Target, the LtfC/p132/Gp6 beta-sandwich domain-containing protein from Nocardia: MTSTEPLIPPPATRTLPVSLDSDLVVDFRNRNPDDHTQFIDYPAGVTGVLTIYQDLKTASTERITAEGIPSGYHCVIKVPASDLNAVKAGTLWSFRLAYPDTDFVDGTYDKAVVNGEIVRSDGRAS
Starting binder, a minibinder of 64 residues: MIKVKRSPKDPDEYTITMPEEDAHLFEDILKKLLKENEDLDSVMIVRQKLKNGIVEFTVFFLKL

The site on the target mixes charge with grease. Three arginines, Arg14, Arg29 and Arg31, offer positive charge and long side chains. Between and beside them lie nonpolar residues: Pro17, Val18, Leu24 and Val26, then Phe28, Trp93, Leu97 and Val113, with Phe39 near a loop that also carries His36 and Thr37. The starting binder lays its strand 3 along this surface, where its Val43 and Ile45 pair backbone to backbone with the target's Arg29 and Asp27. Its helix 1 covers Phe39, and its Asp12 and Glu27 form salt bridges with the target's Arg14 and Arg29.

The structures here are modelled, and the outcomes rest on predicted interface quality, not on measured affinity. Each trial is compared with the parent, the best design so far.

Trial 1 changes leucine 64 to glutamine. Leu64 is the binder's final residue, in a loop, and it packs against the target's Val113. The substitution is expected to leave binding about level with the parent, which stays in place. Gln64 gives up that packing, and its side chain hydrogen-bonds to the backbone of the target's Ala112. One kind of contact probably makes up for the other at this edge.

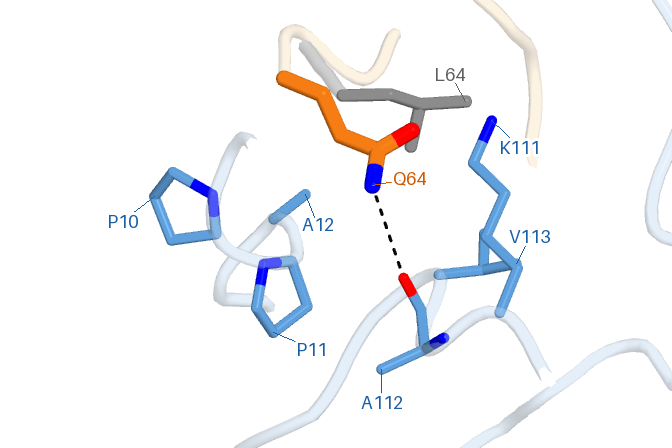
Leucine 64 (gray) to glutamine (orange) on the binder, beside the target's Ala112 and Val113 (blue). The close-ups each come from a single predicted structure, whose polar contacts are dashed; the text goes by what most predictions agree on, which may be fewer bonds.

Trial 2 makes two substitutions: leucine 34 to glutamate and glutamate 38 to proline. Leu34, on helix 1, packs on the target's Thr37 and Phe39, and its backbone hydrogen-bonds to Arg31. Glu38, in the loop that follows, packs on Thr37 and makes a backbone hydrogen bond to His36. The double mutant is expected to be a weaker binder, so the parent is kept. Both backbone bonds survive, but neither new side chain packs on Thr37, and the binder's Leu30 loses its packing on Phe39. A charged glutamate is probably a poor partner for Phe39, though the pair of changes cannot be separated.

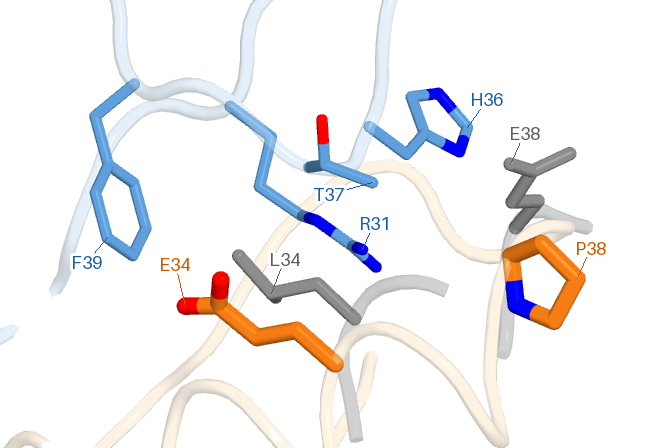
Leucine 34 to glutamate and glutamate 38 to proline, near the target's Arg31, His36, Thr37 and Phe39.

Trial 3 takes aspartate 41 to glutamate. Asp41 begins strand 3 and makes only slight contact with the target's Arg31 and His36. With glutamate there, the design is expected to be a weaker binder, and the parent remains. Glu41 still grazes Arg31 but no longer reaches His36. Since the charge is unchanged, the extra length is the likelier problem.

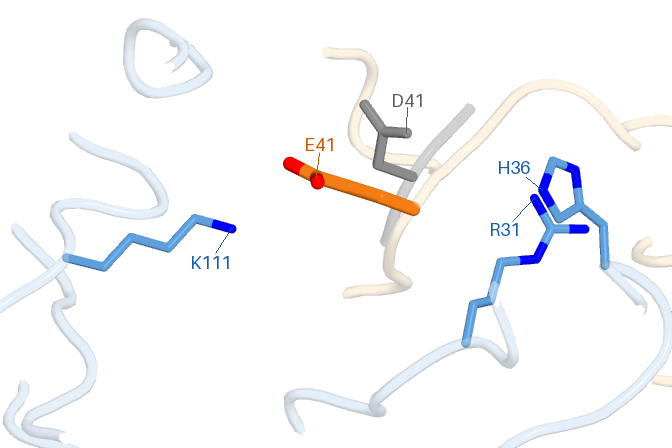
Aspartate 41 to glutamate, near the target's Arg31 and His36.

Trial 4 returns to the same aspartate 41, this time changing it to asparagine. The old side chain is again the one lightly touching the target's Arg31 and His36. The prediction is a binder on a par with the parent, which is not replaced. Asn41 keeps both slight contacts. It is close to aspartate in size but has no charge, which suggests that the negative charge matters little here.

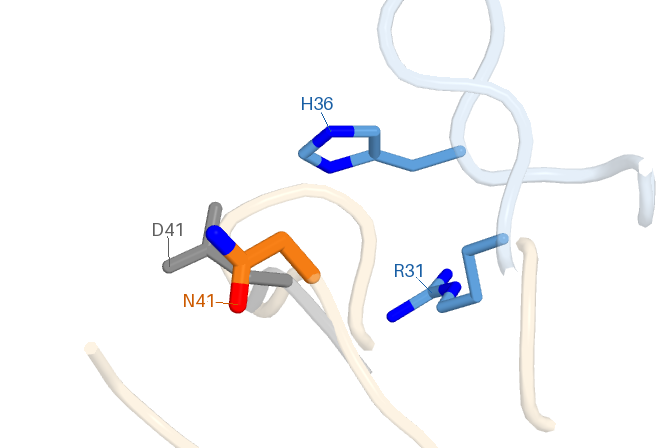
Aspartate 41 to asparagine, near the target's Arg31 and His36.

Trial 5 swaps lysine 63 for proline. Lys63 sits in the loop just before the binder's last residue and only brushes the target's Ala12. No real change in binding is expected, and the parent stands. Pro63 does pack on Ala12, but a contact with so small a residue probably adds little.

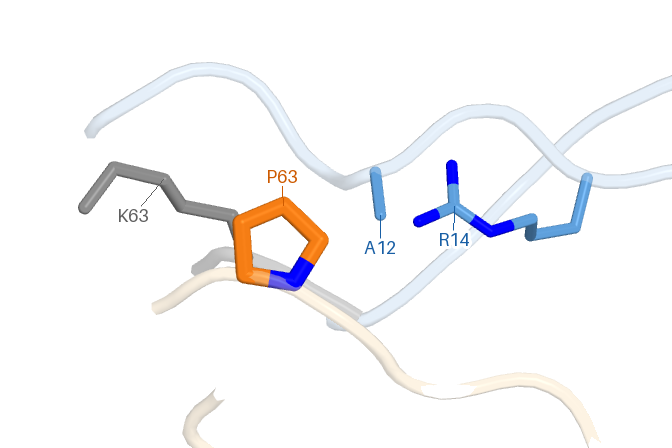
Lysine 63 to proline, near the target's Ala12 and Arg14.

Trial 6 replaces phenylalanine 60 with methionine. Phe60 lies on strand 4 and packs on the target's Arg14. The new design is expected to be a stronger binder than its parent, so Met60 is carried forward. Met60 still packs on Arg14, while elsewhere the binder's Val43 now packs on Arg29 and its Met44 on Val114. A plausible reason is that methionine, slimmer and more flexible than phenylalanine, suits the long arginine side chain better.

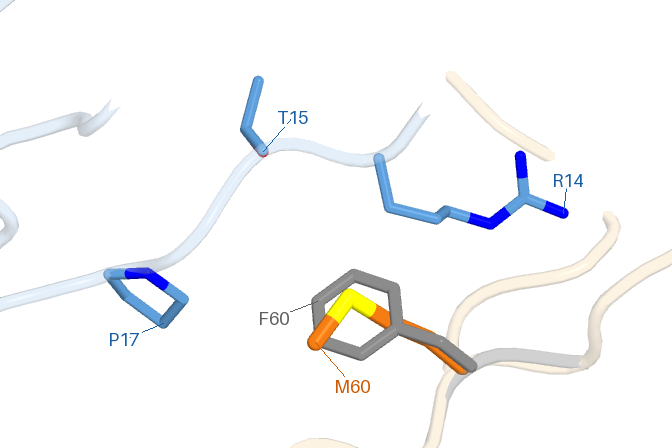
Phenylalanine 60 to methionine, near the target's Arg14, Thr15 and Pro17.

Trial 7 pairs glutamate 38 to aspartate with phenylalanine 61 to isoleucine. Glu38 packs on the target's Thr37 and hydrogen-bonds through its backbone to His36. Phe61, on strand 4, packs on Arg31 and makes a backbone hydrogen bond to Arg14. Together the substitutions are expected to give a weaker binder, and the parent, with Met60, is retained. Asp38 has no lasting contact with the target, and Ile61 keeps the backbone bond but not the packing. Isoleucine lacks the flat aromatic ring that can lie against an arginine, which may contribute, but the trial does not show which change does the harm.

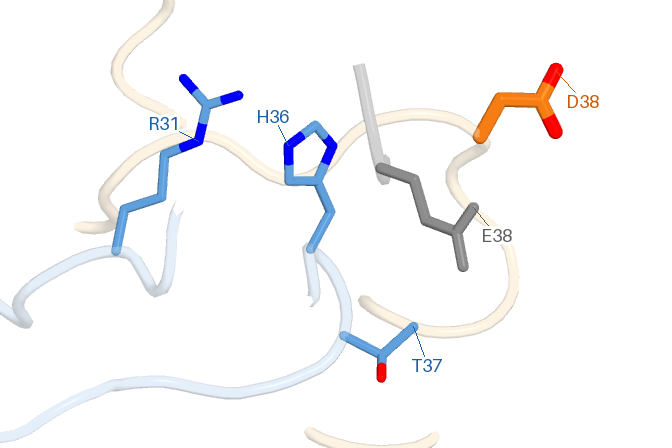
Glutamate 38 to aspartate, near the target's Arg31, His36 and Thr37.

Trial 8 combines leucine 34 to methionine with glutamine 48 to leucine. Leu34 packs on the target's Thr37 and Phe39 and has its backbone bond to Arg31. Gln48, on strand 3, hydrogen-bonds to Ser121. The pair is expected to be a stronger binder than the parent, and both substitutions are carried forward. Met34 keeps the earlier contacts and also packs on Arg31 and Gln38. Leu48 trades the hydrogen bond for packing on Pro17, Val18 and Leu24, and the binder's Glu56 now bonds to Ser121. Greasy leucine plausibly suits that nonpolar patch, but this trial alone cannot divide the credit.

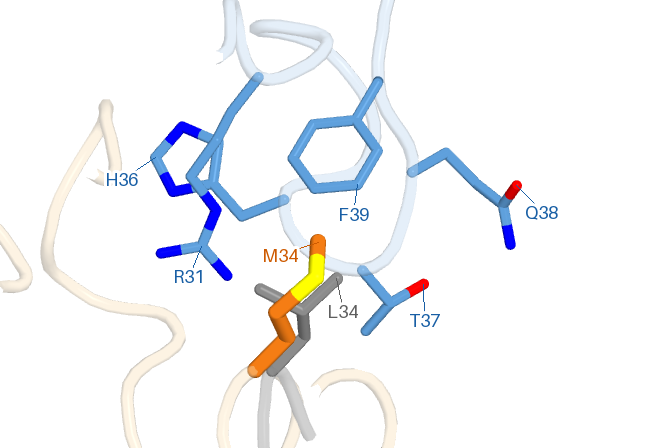
Leucine 34 to methionine, near the target's Arg31, His36, Thr37, Gln38 and Phe39.

Trial 9 changes methionine 34 back to leucine and aspartate 39 to glutamate. Met34 has the contacts just described; Asp39, in the loop after helix 1, scarcely meets the target's His36. The result is expected to bind about as well as the parent, which keeps its place. Leu34 loses the packing on Arg31 and Gln38 but holds Thr37, Phe39 and the backbone bond, and Glu39 touches no more than Asp39 did. Leucine and methionine are both nonpolar and similar in bulk, so they may be nearly interchangeable here.

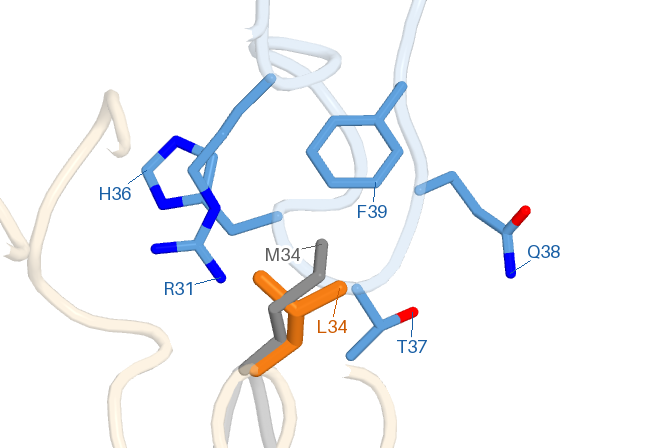
Methionine 34 to leucine, near the target's Arg31, His36, Thr37, Gln38 and Phe39.

Trial 10 turns leucine 40 into tyrosine. Leu40 is in the loop leading to strand 3, and its backbone hydrogen-bonds to the target's Arg31 and His36. This design is expected to be a stronger binder, and Tyr40 joins the parent. The contacts are mixed: the backbone bond to His36 goes, as does the packing of the binder's Phe61 on Arg31, while Val43 packs on Arg31 and Asp12 forms a salt bridge with Arg14. They do not clearly explain the gain, though a side chain with a hydroxyl may suit this loop better than a purely greasy one.

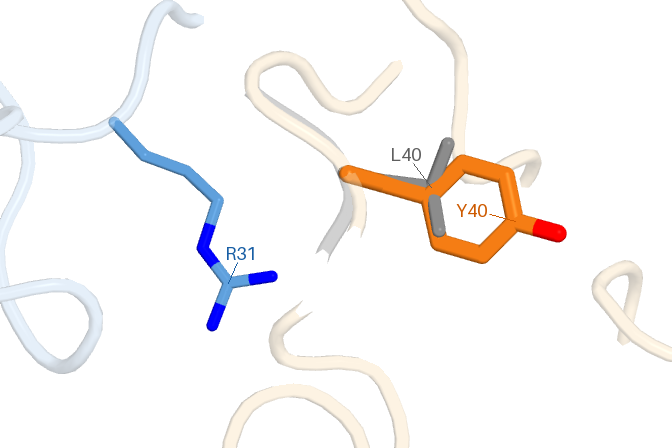
Leucine 40 to tyrosine, near the target's Arg31.

Trial 11 tests tyrosine 40 to threonine. Tyr40 contacts the target through its backbone bond to Arg31. The design is expected to match its parent, with no clear gain or loss, and Tyr40 stays. Thr40 keeps that bond, regains the backbone bond to His36 and adds a side-chain hydrogen bond to Arg31. Threonine has no ring but does have a hydroxyl, so an aromatic group does not seem to be essential here.

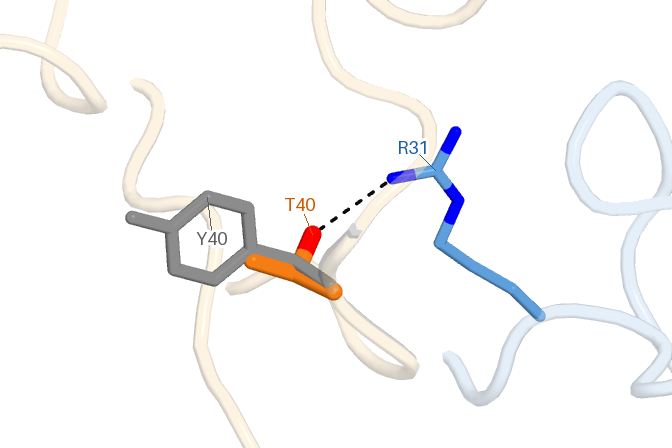
Tyrosine 40 to threonine, near the target's Arg31.

Trial 12 puts phenylalanine in place of serine 42. Ser42, on strand 3, packs on the target's Phe28. Binding is expected to be much the same, and the parent is unchanged. Phe42 packs on the target's Asn30, Tyr42, Leu97 and Val113, but the binder's Glu13 loses its salt bridge with Arg14, and Met34 its backbone bond to Arg31. The larger greasy surface is probably offset by these losses.

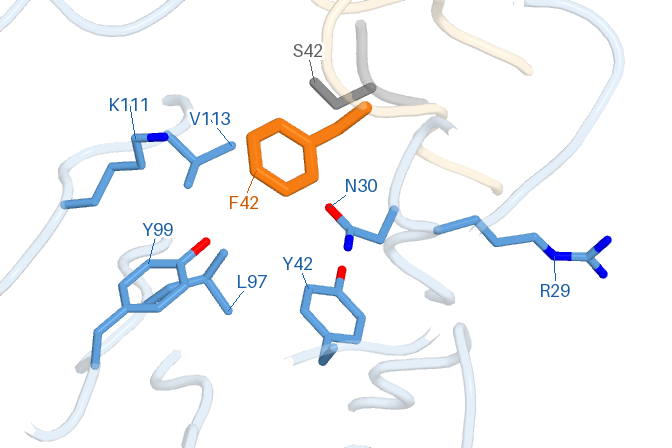
Serine 42 to phenylalanine, near the target's Asn30, Tyr42, Leu97 and Val113.

Trial 13 makes methionine 34 leucine and leucine 48 glutamine. Met34 packs on the target's Arg31, Thr37 and Phe39, and Leu48 on Pro17, Val18 and Leu24. The double mutant is expected to be a far weaker binder, and the parent holds. Leu34 loses only its packing on Arg31. Gln48 loses Leu24, though its side chain hydrogen-bonds to Ser121 and to the backbone of Ser19. Polar glutamine probably fits the nonpolar patch poorly, but two changes were made at once.

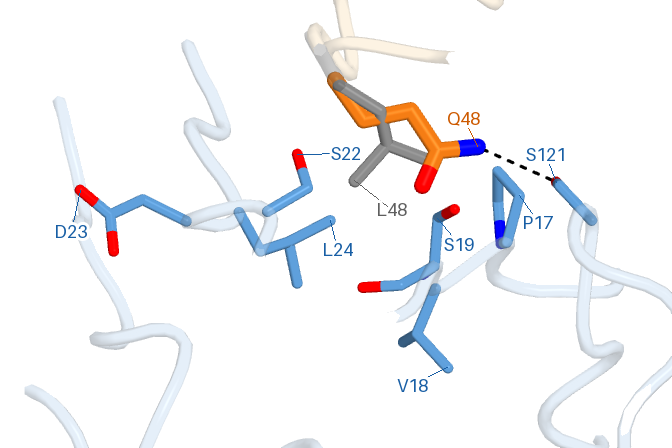
Leucine 48 to glutamine, near the target's Pro17, Val18, Ser19, Leu24 and Ser121.

Trial 14 converts methionine 60 to glutamine. Met60 packs on the target's Arg14. The substitution is expected to make a far weaker binder, so Met60 remains. Gln60 still packs on Arg14 and even gains a side-chain hydrogen bond to the backbone of Thr15, yet the binder's Glu13 loses its salt bridge with Arg14. Glutamine is about as long as methionine but polar, which suggests that this position needs nonpolar character.

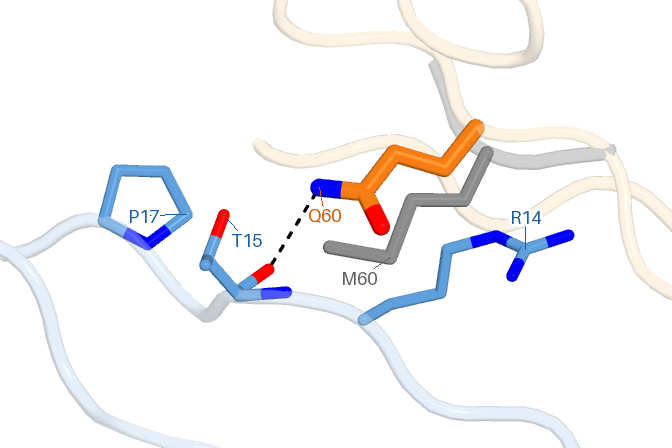
Methionine 60 to glutamine, near the target's Arg14, Thr15 and Pro17.

Trial 15 joins methionine 34 to tyrosine with leucine 48 to valine. The old residues cover the same two areas as before: Arg31, Thr37 and Phe39 for Met34, and Pro17, Val18 and Leu24 for Leu48. A far weaker binder is expected, and the parent is kept. The model does not settle where either new side chain lies, so the contacts offer no explanation, and neither change can be singled out.

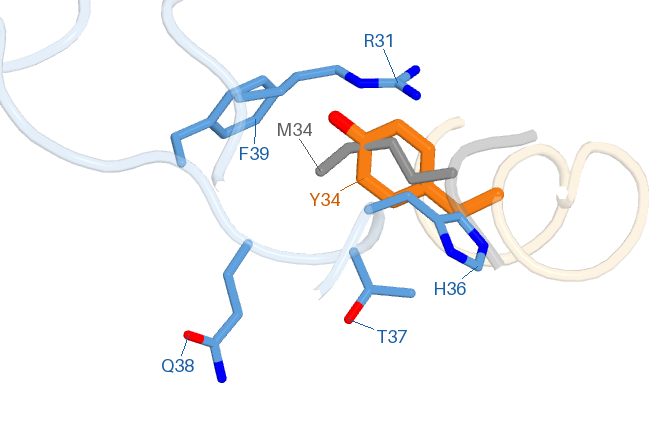
Methionine 34 to tyrosine, near the target's Arg31, His36, Thr37, Gln38 and Phe39.

Trial 16 changes serine 42 to glutamate. Ser42 packs on the target's Phe28. The design is expected to be a weaker binder than the parent, which stays. Glu42 still packs on Phe28 and its side chain hydrogen-bonds to the backbone of Arg31, but the binder's Asp41 loses its backbone pairing with Arg31, and Leu64 its packing on Phe28. Placing a negative charge beside an aromatic residue is a likely cost.

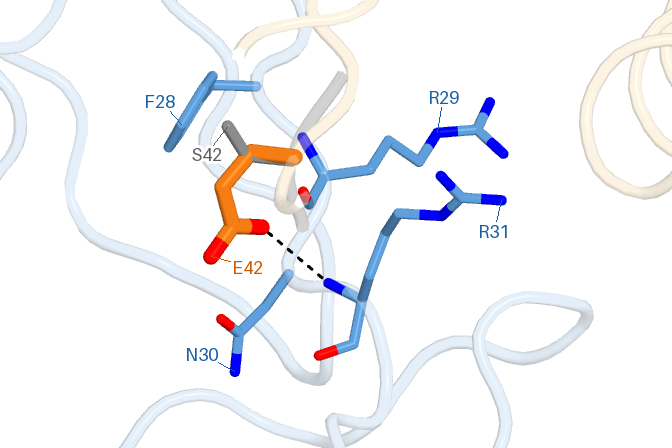
Serine 42 to glutamate, near the target's Phe28, Arg29, Asn30 and Arg31.

Trial 17 cuts leucine 48 down to alanine. Leu48 packs on the target's Pro17, Val18 and Leu24. The shortened version is expected to be a far weaker binder, and Leu48 is kept. Ala48 has no dependable contact with the target. It is nonpolar like leucine, so the missing bulk is the probable cause.

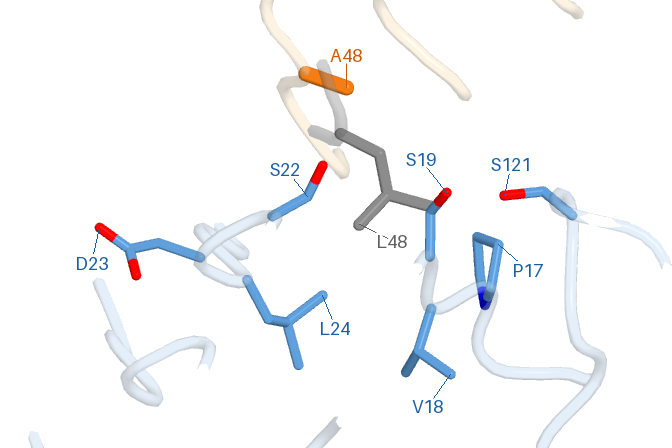
Leucine 48 to alanine, near the target's Pro17, Val18 and Leu24.

Trial 18 changes leucine 48 to glutamine, this time alone. The side chain at stake is again the one packed on the target's Pro17, Val18 and Leu24. It is expected to be a weaker binder, and the parent stands. Gln48 makes side-chain hydrogen bonds to Ser121 and to the backbone of Ser19 but loses Leu24. Those polar contacts probably do not repay the lost greasy packing.

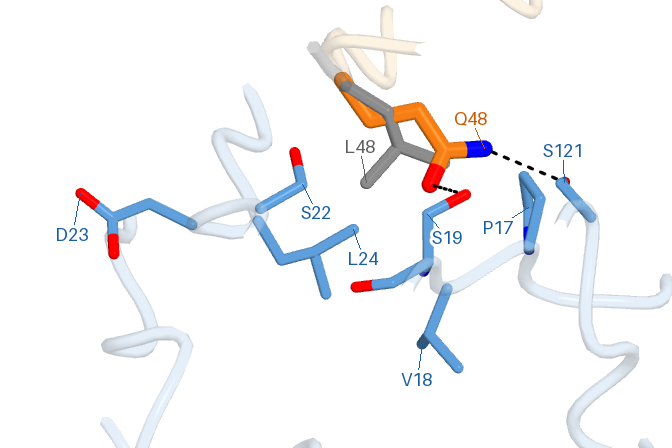
Leucine 48 to glutamine, near the target's Pro17, Val18, Ser19, Leu24 and Ser121.

The overall best is therefore the design from trial 10, carrying Met34, Tyr40, Leu48 and Met60. It is expected to be a far stronger binder than the starting design.

Final binder: MIKVKRSPKDPDEYTITMPEEDAHLFEDILKKLMKENEDYDSVMIVRLKLKNGIVEFTVMFLKL

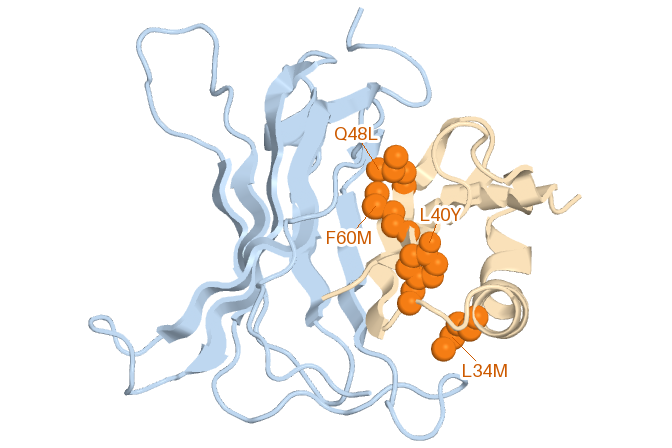
The whole final complex, with the target in pale blue, the binder in pale orange and the side chains that differ from the start as orange spheres.

What the predictions favor on this target is a strand laid along its edge, with side chains matched to each patch. Position 48 matters most clearly: it wants a bulky nonpolar residue such as leucine over Pro17, Val18 and Leu24, since alanine and glutamine each do worse there on their own. Position 60, against Arg14, favors methionine over phenylalanine and should not be glutamine. Position 34, facing Thr37 and Phe39, appears to accept leucine or methionine; glutamate and tyrosine appear only in weaker double mutants, so the case against them is suggestive.

Near Arg31, position 40 does well with tyrosine or threonine. Position 41 accepts aspartate or asparagine but not the longer glutamate, and position 42 takes serine or phenylalanine but not glutamate. Glu38 and Phe61 are best left alone, though the evidence comes from paired changes. The chain end is forgiving, at least in the starting design, where Pro63 and Gln64 changed little. Acids at 12, 13 and 27 form salt bridges with Arg14 and Arg29 in the final model; they were never varied, but their charge suits those arginines. The main thing to avoid is giving up nonpolar packing for a new hydrogen bond: at 48 and 60, that exchange is predicted to cost binding.